# Nanobody design against an IS110 family transposase

The target was an IS110 family transposase from an unclassified Mesorhizobium.

Target sequence, possibly a single domain: MAFLHQQPQLCLGLDIAKDTITASDGTTTRVIDNRRRAIRAFLKSYKHIDLVVCEPTGGHEGLLLEECLCADIACHRADTLKVKSFIRSYGTHGKSDAIDAAMLWTYGRERWDKLALWQAPDPDETRLRALVRRRQELIAMKVAEKNRARAPGGGSRLPSRL

Starting nanobody, numbered sequentially along the chain: EVQLQASGGGLVQAGGSLRLSCAASRSSFPIINTGWYRQAPGKQRELVASIRNDGNTYYPDSVKGRFAISRDNAENTVYLQMNSLKPEDTAVYYCNTIDSNGKVFWGQGTQVTVSS

Predicted starting complex, target first:
């Protein structure tokens, strides 16, 4: 597992939701769309970023992780239970995306040397997994087309390729 | 707007000690979750100690065993006791606090200079 060997100069705490990301740099809090272009522009708005800490929910962190990888930004994907325990130690009473982002920033500041850096899967394994998923999606689409031909109603929209 | 102030810095010989204080501009603003940071010339701020609402503390390895953070709720003040100071500890020291709504407040720094 890879870890930072020096305290990060700039750490960001990012609370990830389906449609938005709430980010703290320890001074300001920003809300951005959870879309590739918005994430890319956000990351570029800083001269350099040493560590991103995110708390994923339901796989919605994928675009952020990809953009961090492309920008060579170290990222930690935090475990929800460990973050909850950490937040509890601060005695915060409100529940909001801004609180969660500030706590993730603090988590990175206090735990950076114990936070495993996210690593992209092996490229060959990634390609194989994508091909297997694509095959299963095509099979499901074929089955769905057969079912629509027999029953009244509409079809379903298939996800576009990433 | 509430402002924090770090104080207690100064010039000290290597091996010496200093005690820094962090207080708010208004005594009614509680200073509970506190982090002490330092910034040497040409470097960015680094965390050197923190204390949380539940009393748990954190220190990086570079200062562990030499620095001690403590909170006096009656005085609404957080202290950083710095012992066995080294020239490498020379920096401007800052404190911050995080309120119950997760908002981060920073303060003005105090200069610590450790002579060899």

All structures and effects reported here were computed predictions, not measurements.

## Round 1: D54L+N96K+I98F

In the binder, D54 (CDR2) formed a backbone hydrogen bond with target S89, N96 (CDR3) grazed target W105, and I98 (CDR3) packed against target Y90, M103 and T106. The predicted consequence of D54L+N96K+I98F was greatly weakened binding. No reliable pose emerged, and no single mutation could be blamed.

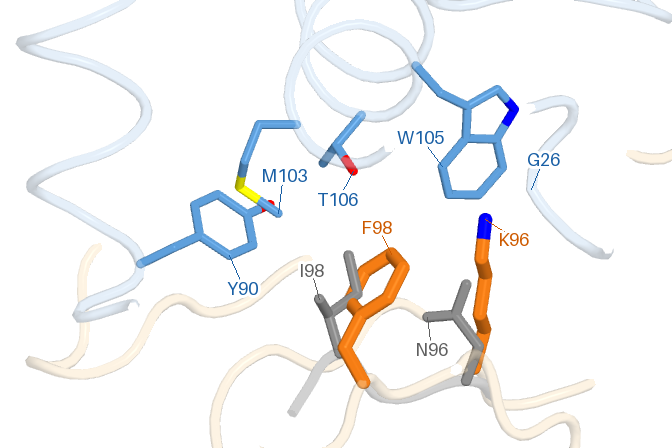
I98F and N96K overlaid on the earlier pose near target Y90, M103, W105 and T106, with old side chains gray, new ones orange and target residues blue. Here and below, any dashes link polar atoms that lie close in one sampled model; the text goes by what most predictions agree on, which may be fewer bonds.

## Round 2: S50Y

Binder S50, in CDR2, hydrogen-bonded to target E110. With S50Y, the binder ranked far below the running best in predicted binding. Its placement became uncertain, perhaps because the ring could not fit where a small hydroxyl had met the carboxylate.

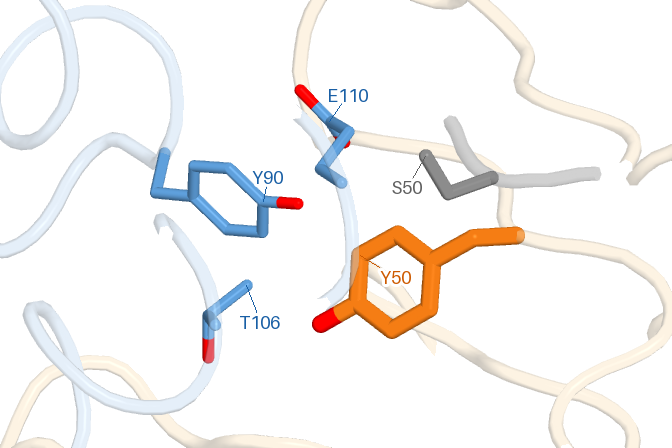
S50Y with target Y90, T106 and E110.

## Round 3: R52L

Binder R52, in CDR2, hydrogen-bonded to target S89 and packed against S89 and Y90, close to the like charge of target R111. R52L made the predicted hold on the target much looser. No dependable pose remained, suggesting that the hydrogen bond, which leucine cannot make, mattered more than relieving repulsion.

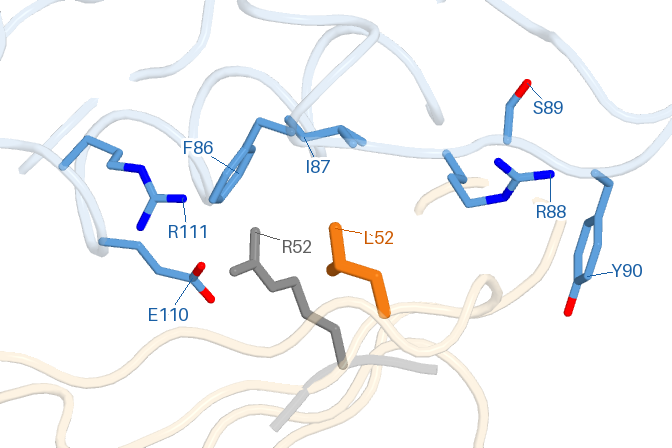
R52L with target S89, Y90, E110 and R111.

## Round 4: R52E+N53F+N101L

Next to binder R52 and its bond to target S89, N53 paired its backbone with S89 and packed against target Y90 and G91. Binder N101, in CDR3, brushed target I99. In the R52E+N53F+N101L variant, predicted recognition was far poorer than in the running best. The complex could not be modelled with confidence. Losing the arginine may have sufficed, but the effects were not separated.

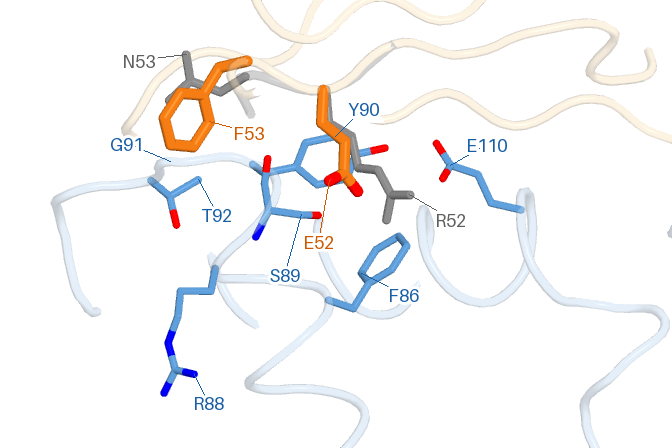
R52E and N53F overlaid on the earlier pose near target S89, Y90, G91 and E110.

## Round 5: N33L

Binder N33, in CDR1, packed against target Y90 and hydrogen-bonded to its backbone. The N33L variant looked like neither a better nor a worse binder in the prediction, so the running best stayed.

Leucine kept the packing without the bond. Binder Q44 and Y58 gained hydrogen bonds to the backbones of target Q7 and E110, respectively, while binder R52 and N53 lost some packing along target S89 to G91. These changes may have cancelled out.

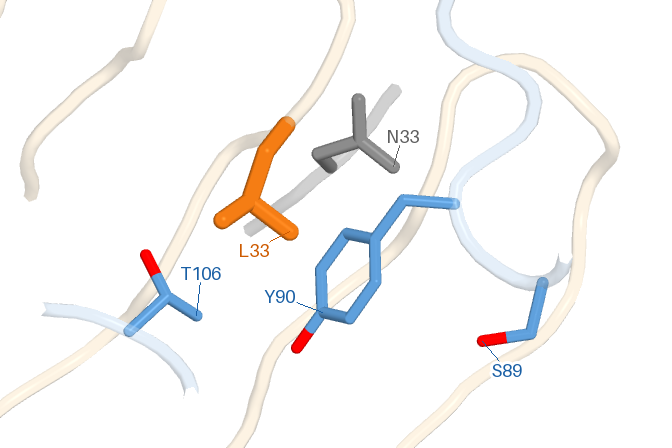
N33L with target S89, Y90 and T106.

## Round 6: D54Y

Binder D54 rested against target S89, with a hydrogen bond between their backbones. D54Y was predicted to weaken binding sharply. No trustworthy pose was found. A backbone bond needs no particular side chain, so tyrosine may have crowded the site or reshaped CDR2.

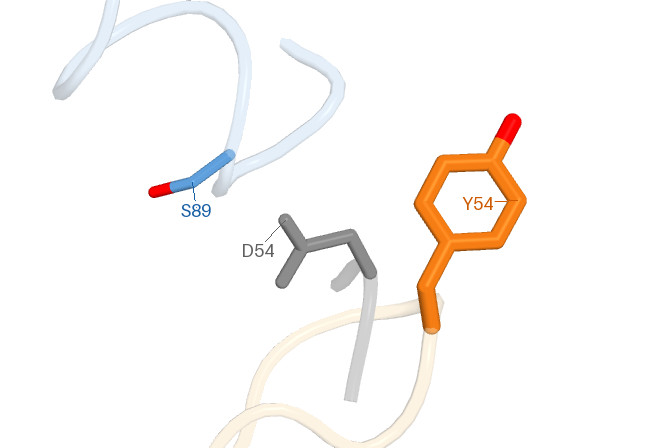
D54Y with target S89.

## Round 7: N101S

Binder N101 made only glancing contact with target I99. With N101S, the binder ranked alongside the running best in predicted binding, and the mutation was not kept. Serine was equally peripheral, which probably explained the indifference.

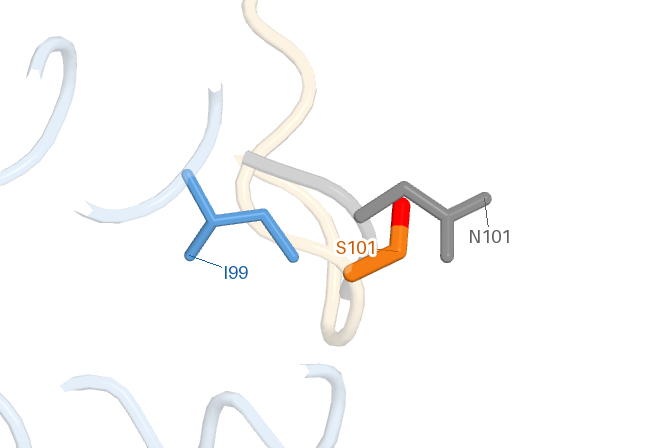
N101S with target I99.

## Round 8: R52D

Binder R52 still lay against target S89 and Y90, near positively charged target R111. With R52D, the modelled hold on the target was looser. The pose was uncertain, and reversing the charge brought no evident reward. Target E110, also nearby, may have repelled the aspartate.

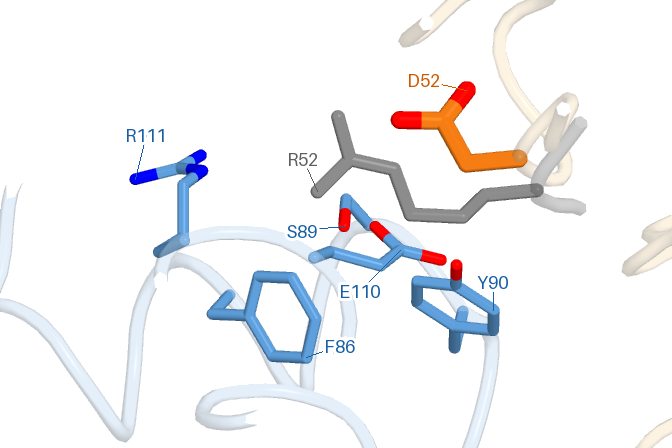
R52D with target S89, Y90, E110 and R111.

## Round 9: R52N

The same binder arginine, hydrogen-bonded to target S89, was replaced by a neutral amide. In the R52N variant, predicted recognition improved, and it became the running best.

Asparagine kept the bond to target S89, added another to its backbone, and still packed against S89 and Y90. It probably benefited from satisfying these polar groups with no charge to oppose either R111 or E110 of the target.

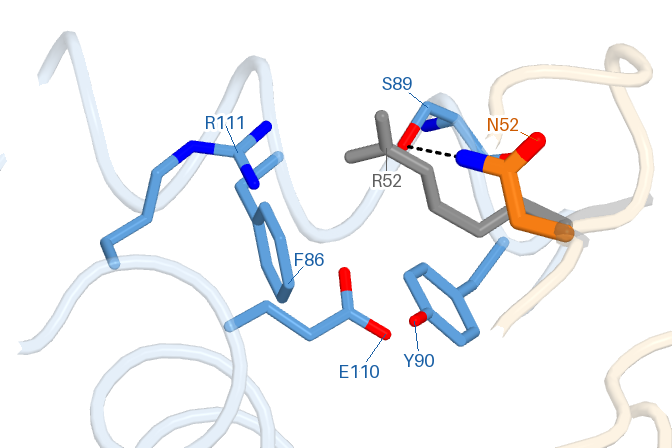
R52N with target S89, Y90, E110 and R111.

## Round 10: Y58F

Binder Y58, in CDR2, packed against target E110 and hydrogen-bonded to target W112. The Y58F variant looked like a worse binder than the running best in the prediction. Phenylalanine only skimmed target E110 and R111, suggesting that the hydroxyl had anchored the ring.

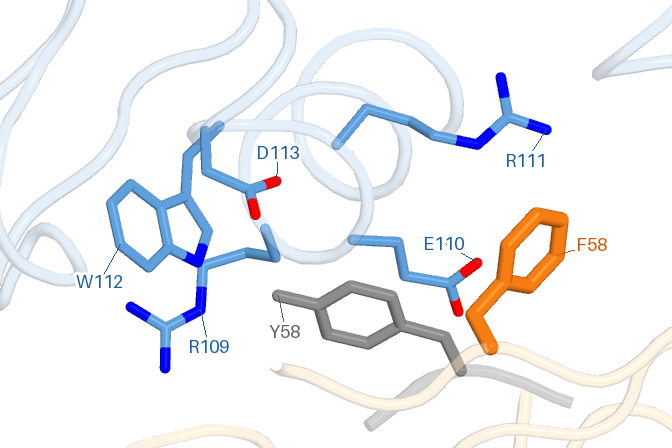
Y58F with target E110, R111 and W112.

## Round 11: P30D+N33Y+N52R

Binder P30, in CDR1, had no consistent target contact. Binder N33 packed against target Y90 and bonded to its backbone, while N52 held target S89 through its side chain and backbone. The predicted consequence of P30D+N33Y+N52R was greatly strengthened binding, and all three mutations were carried forward.

The pose shifted. Binder D30 made no lasting contact, Y33 packed against target T106, and the restored R52 bonded to target S89 while packing against F86 and Y90. Binder I32 gained packing on target Y90 and M103, and binder Y58 traded its bond to target W112 for one to the E110 backbone. Binder N53 lost contact with target G91, and binder D54 lost its backbone bond to target S89. Better CDR1 packing was a plausible cause, though no mutation was isolated.

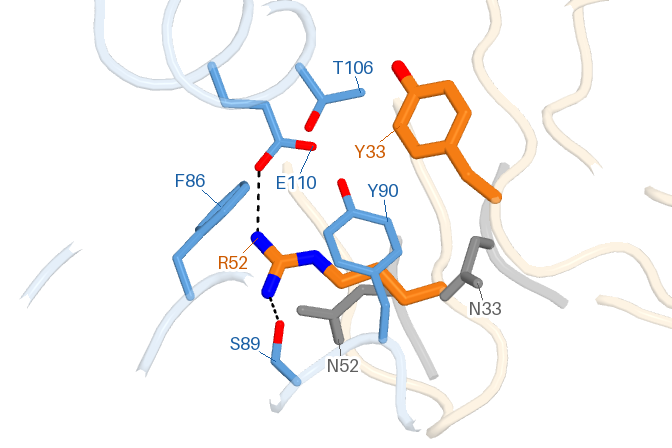
N52R and N33Y with target F86, S89, Y90 and T106.

## Round 12: N53W+I98W+G102W

Binder N53 now lay against target Y90, and binder I98 against target A102, M103 and W105. Binder G102, in CDR3, lightly touched target T29, A98, I99 and A102. With N53W+I98W+G102W, the binder ranked far below the running best in predicted binding. No convincing pose remained. The tryptophans may together have overfilled the interface.

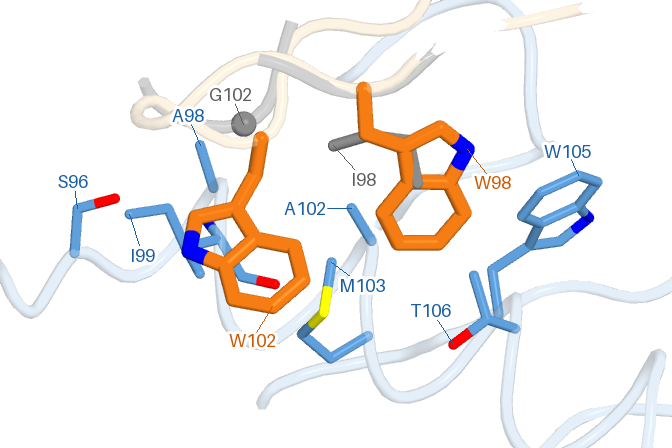
G102W and I98W overlaid on the earlier pose near target A98, I99, A102, M103 and W105.

## Round 13: R52L

In the shifted pose, binder R52 packed against target F86 and Y90 and hydrogen-bonded to S89. R52L left the predicted hold much looser. The binder again lacked a reliable placement, suggesting that even between aromatic neighbors this position needed a polar group.

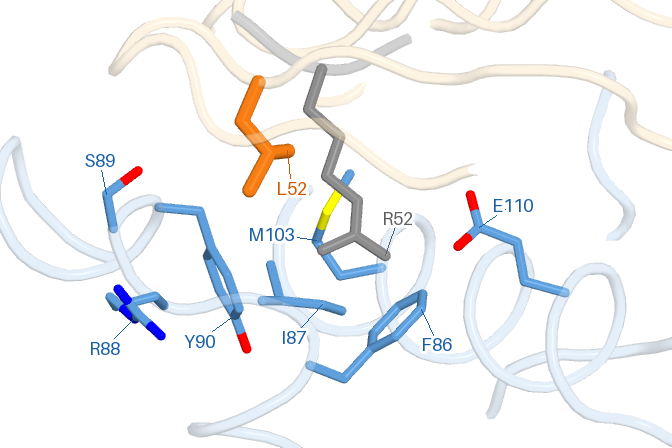
R52L with target F86, S89 and Y90.

## Round 14: Y33I

Binder Y33 rested against target T106. In the Y33I variant, predicted recognition was far poorer than in the running best, with no well-defined pose. Leucine had been tolerated in the starting design, so either the shifted pose depended on the larger ring or isoleucine's branching near the backbone fitted badly.

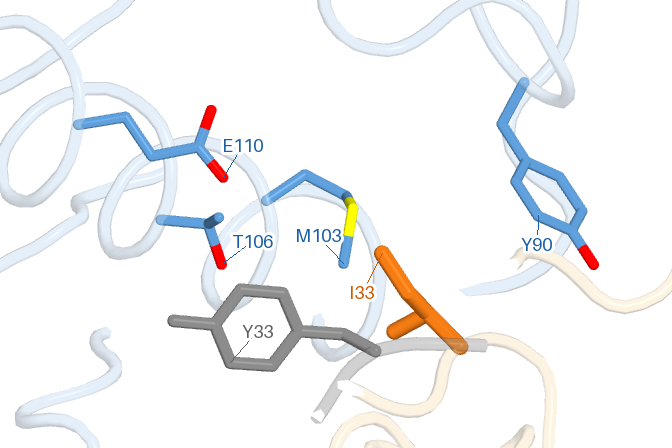
Y33I with target Y90, M103 and T106.

## Round 15: R52F

Binder R52 touched the rings of target F86 and Y90 while bonding to S89. The R52F variant looked like a far worse binder in the prediction. Its pose was unresolved. Any aromatic packing apparently could not replace the hydrogen bond that both arginine and asparagine had supplied.

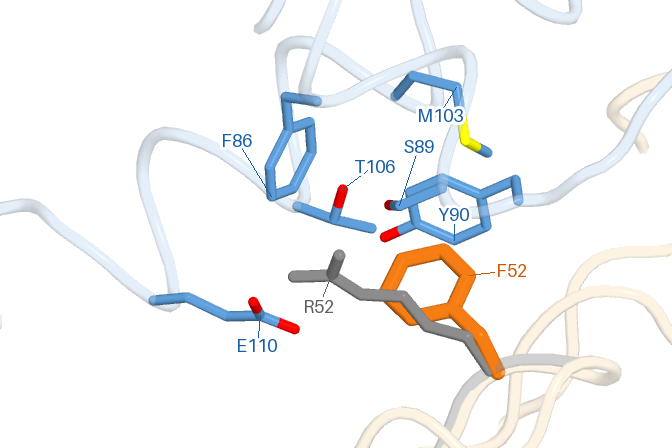
R52F overlaid on the earlier pose near target F86, S89 and Y90.

## Round 16: V104F

Binder V104, in CDR3, packed against the target loop at G26 and T27. V104F was predicted to strengthen binding and joined the running best.

Phenylalanine kept those contacts and reached A102 and W105 on a target helix, probably filling space that valine had left open. The backbone of binder R45 also gained a hydrogen bond to target Q9.

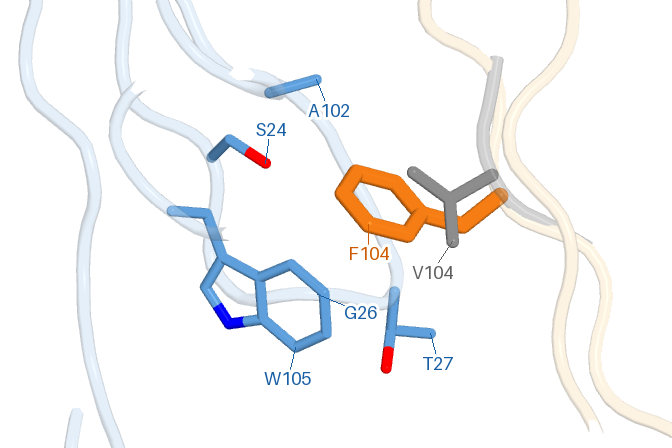
V104F with target G26, T27, A102 and W105.

## Round 17: N101D

Binder N101 sat at the fringe of target S96, A98 and I99. With N101D, predicted binding ranked level with the running best, which was retained. Aspartate made the same faint contacts, though the bond from binder R45 to target Q9 disappeared. As with serine, this position seemed to contribute little.

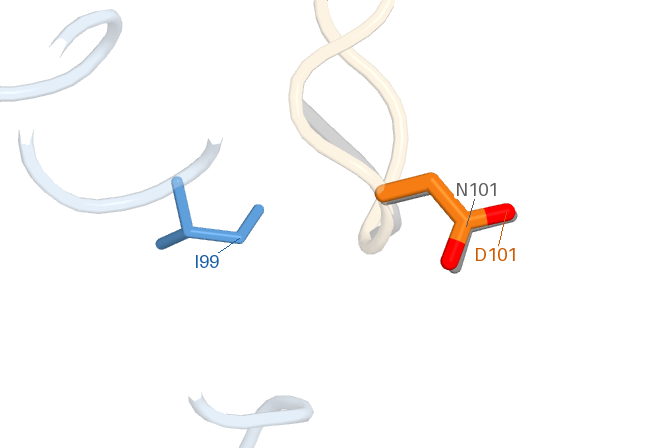
N101D with target I99.

## Round 18: F104I

Binder F104 bridged target G26, T27, A102 and W105. F104I loosened the predicted hold on the target. Isoleucine packed only against G26, and the bond from binder R45 to target Q9 was lost. Like valine, it was probably too short to span loop and helix.

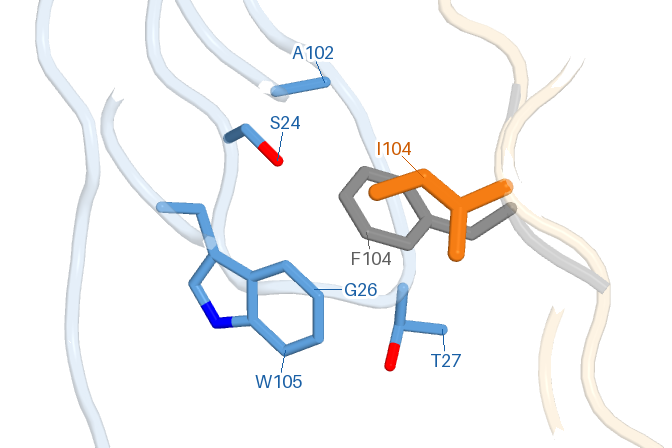
F104I with target G26, T27, A102 and W105.

## Final design

The best design came from round 16 and differed from the start by P30D+N33Y+V104F. It had a confidently modelled interface and far better predicted binding than the starting nanobody.

Final sequence: EVQLQASGGGLVQAGGSLRLSCAASRSSFDIIYTGWYRQAPGKQRELVASIRNDGNTYYPDSVKGRFAISRDNAENTVYLQMNSLKPEDTAVYYCNTIDSNGKFFWGQGTQVTVSS

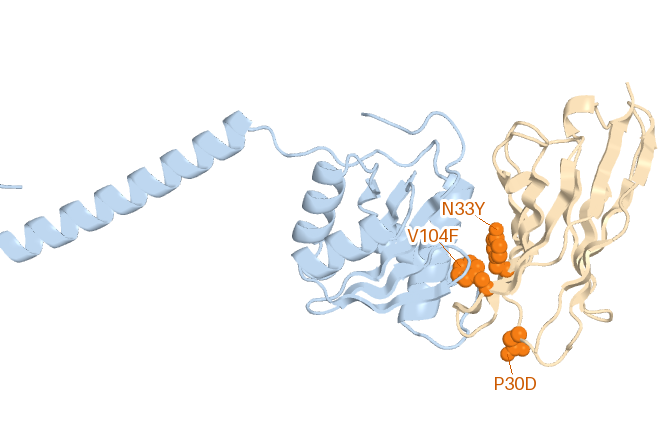
The final complex, with the target pale blue, the binder pale orange and side chains that differ from the start as orange spheres.

## What the predictions favor

The predictions favored hydrophobic packing along the target helix from A102 to T106. In the final model, binder Y33 lay against target Y90, W105 and T106, supported by binder I32 and I98 on target M103. Binder position 104 did best with an aromatic ring bridging that helix and the G26 loop.

Around target S89 and E110, polar groups were preferred: arginine or asparagine at binder position 52, a small serine at 50 and the tyrosine hydroxyl at 58. Binder framework residues R45, L47 and W106 added hydrogen bonds to target Q9, Q7 and G26, respectively, but were never varied. Binder position 101 tolerated small polar substitutions.

The binder changes to avoid, by these predictions, were hydrophobic or acidic residues at 52, tyrosine at 50 or 54, phenylalanine at 58, isoleucine at 33 or 104, and several bulky additions at once.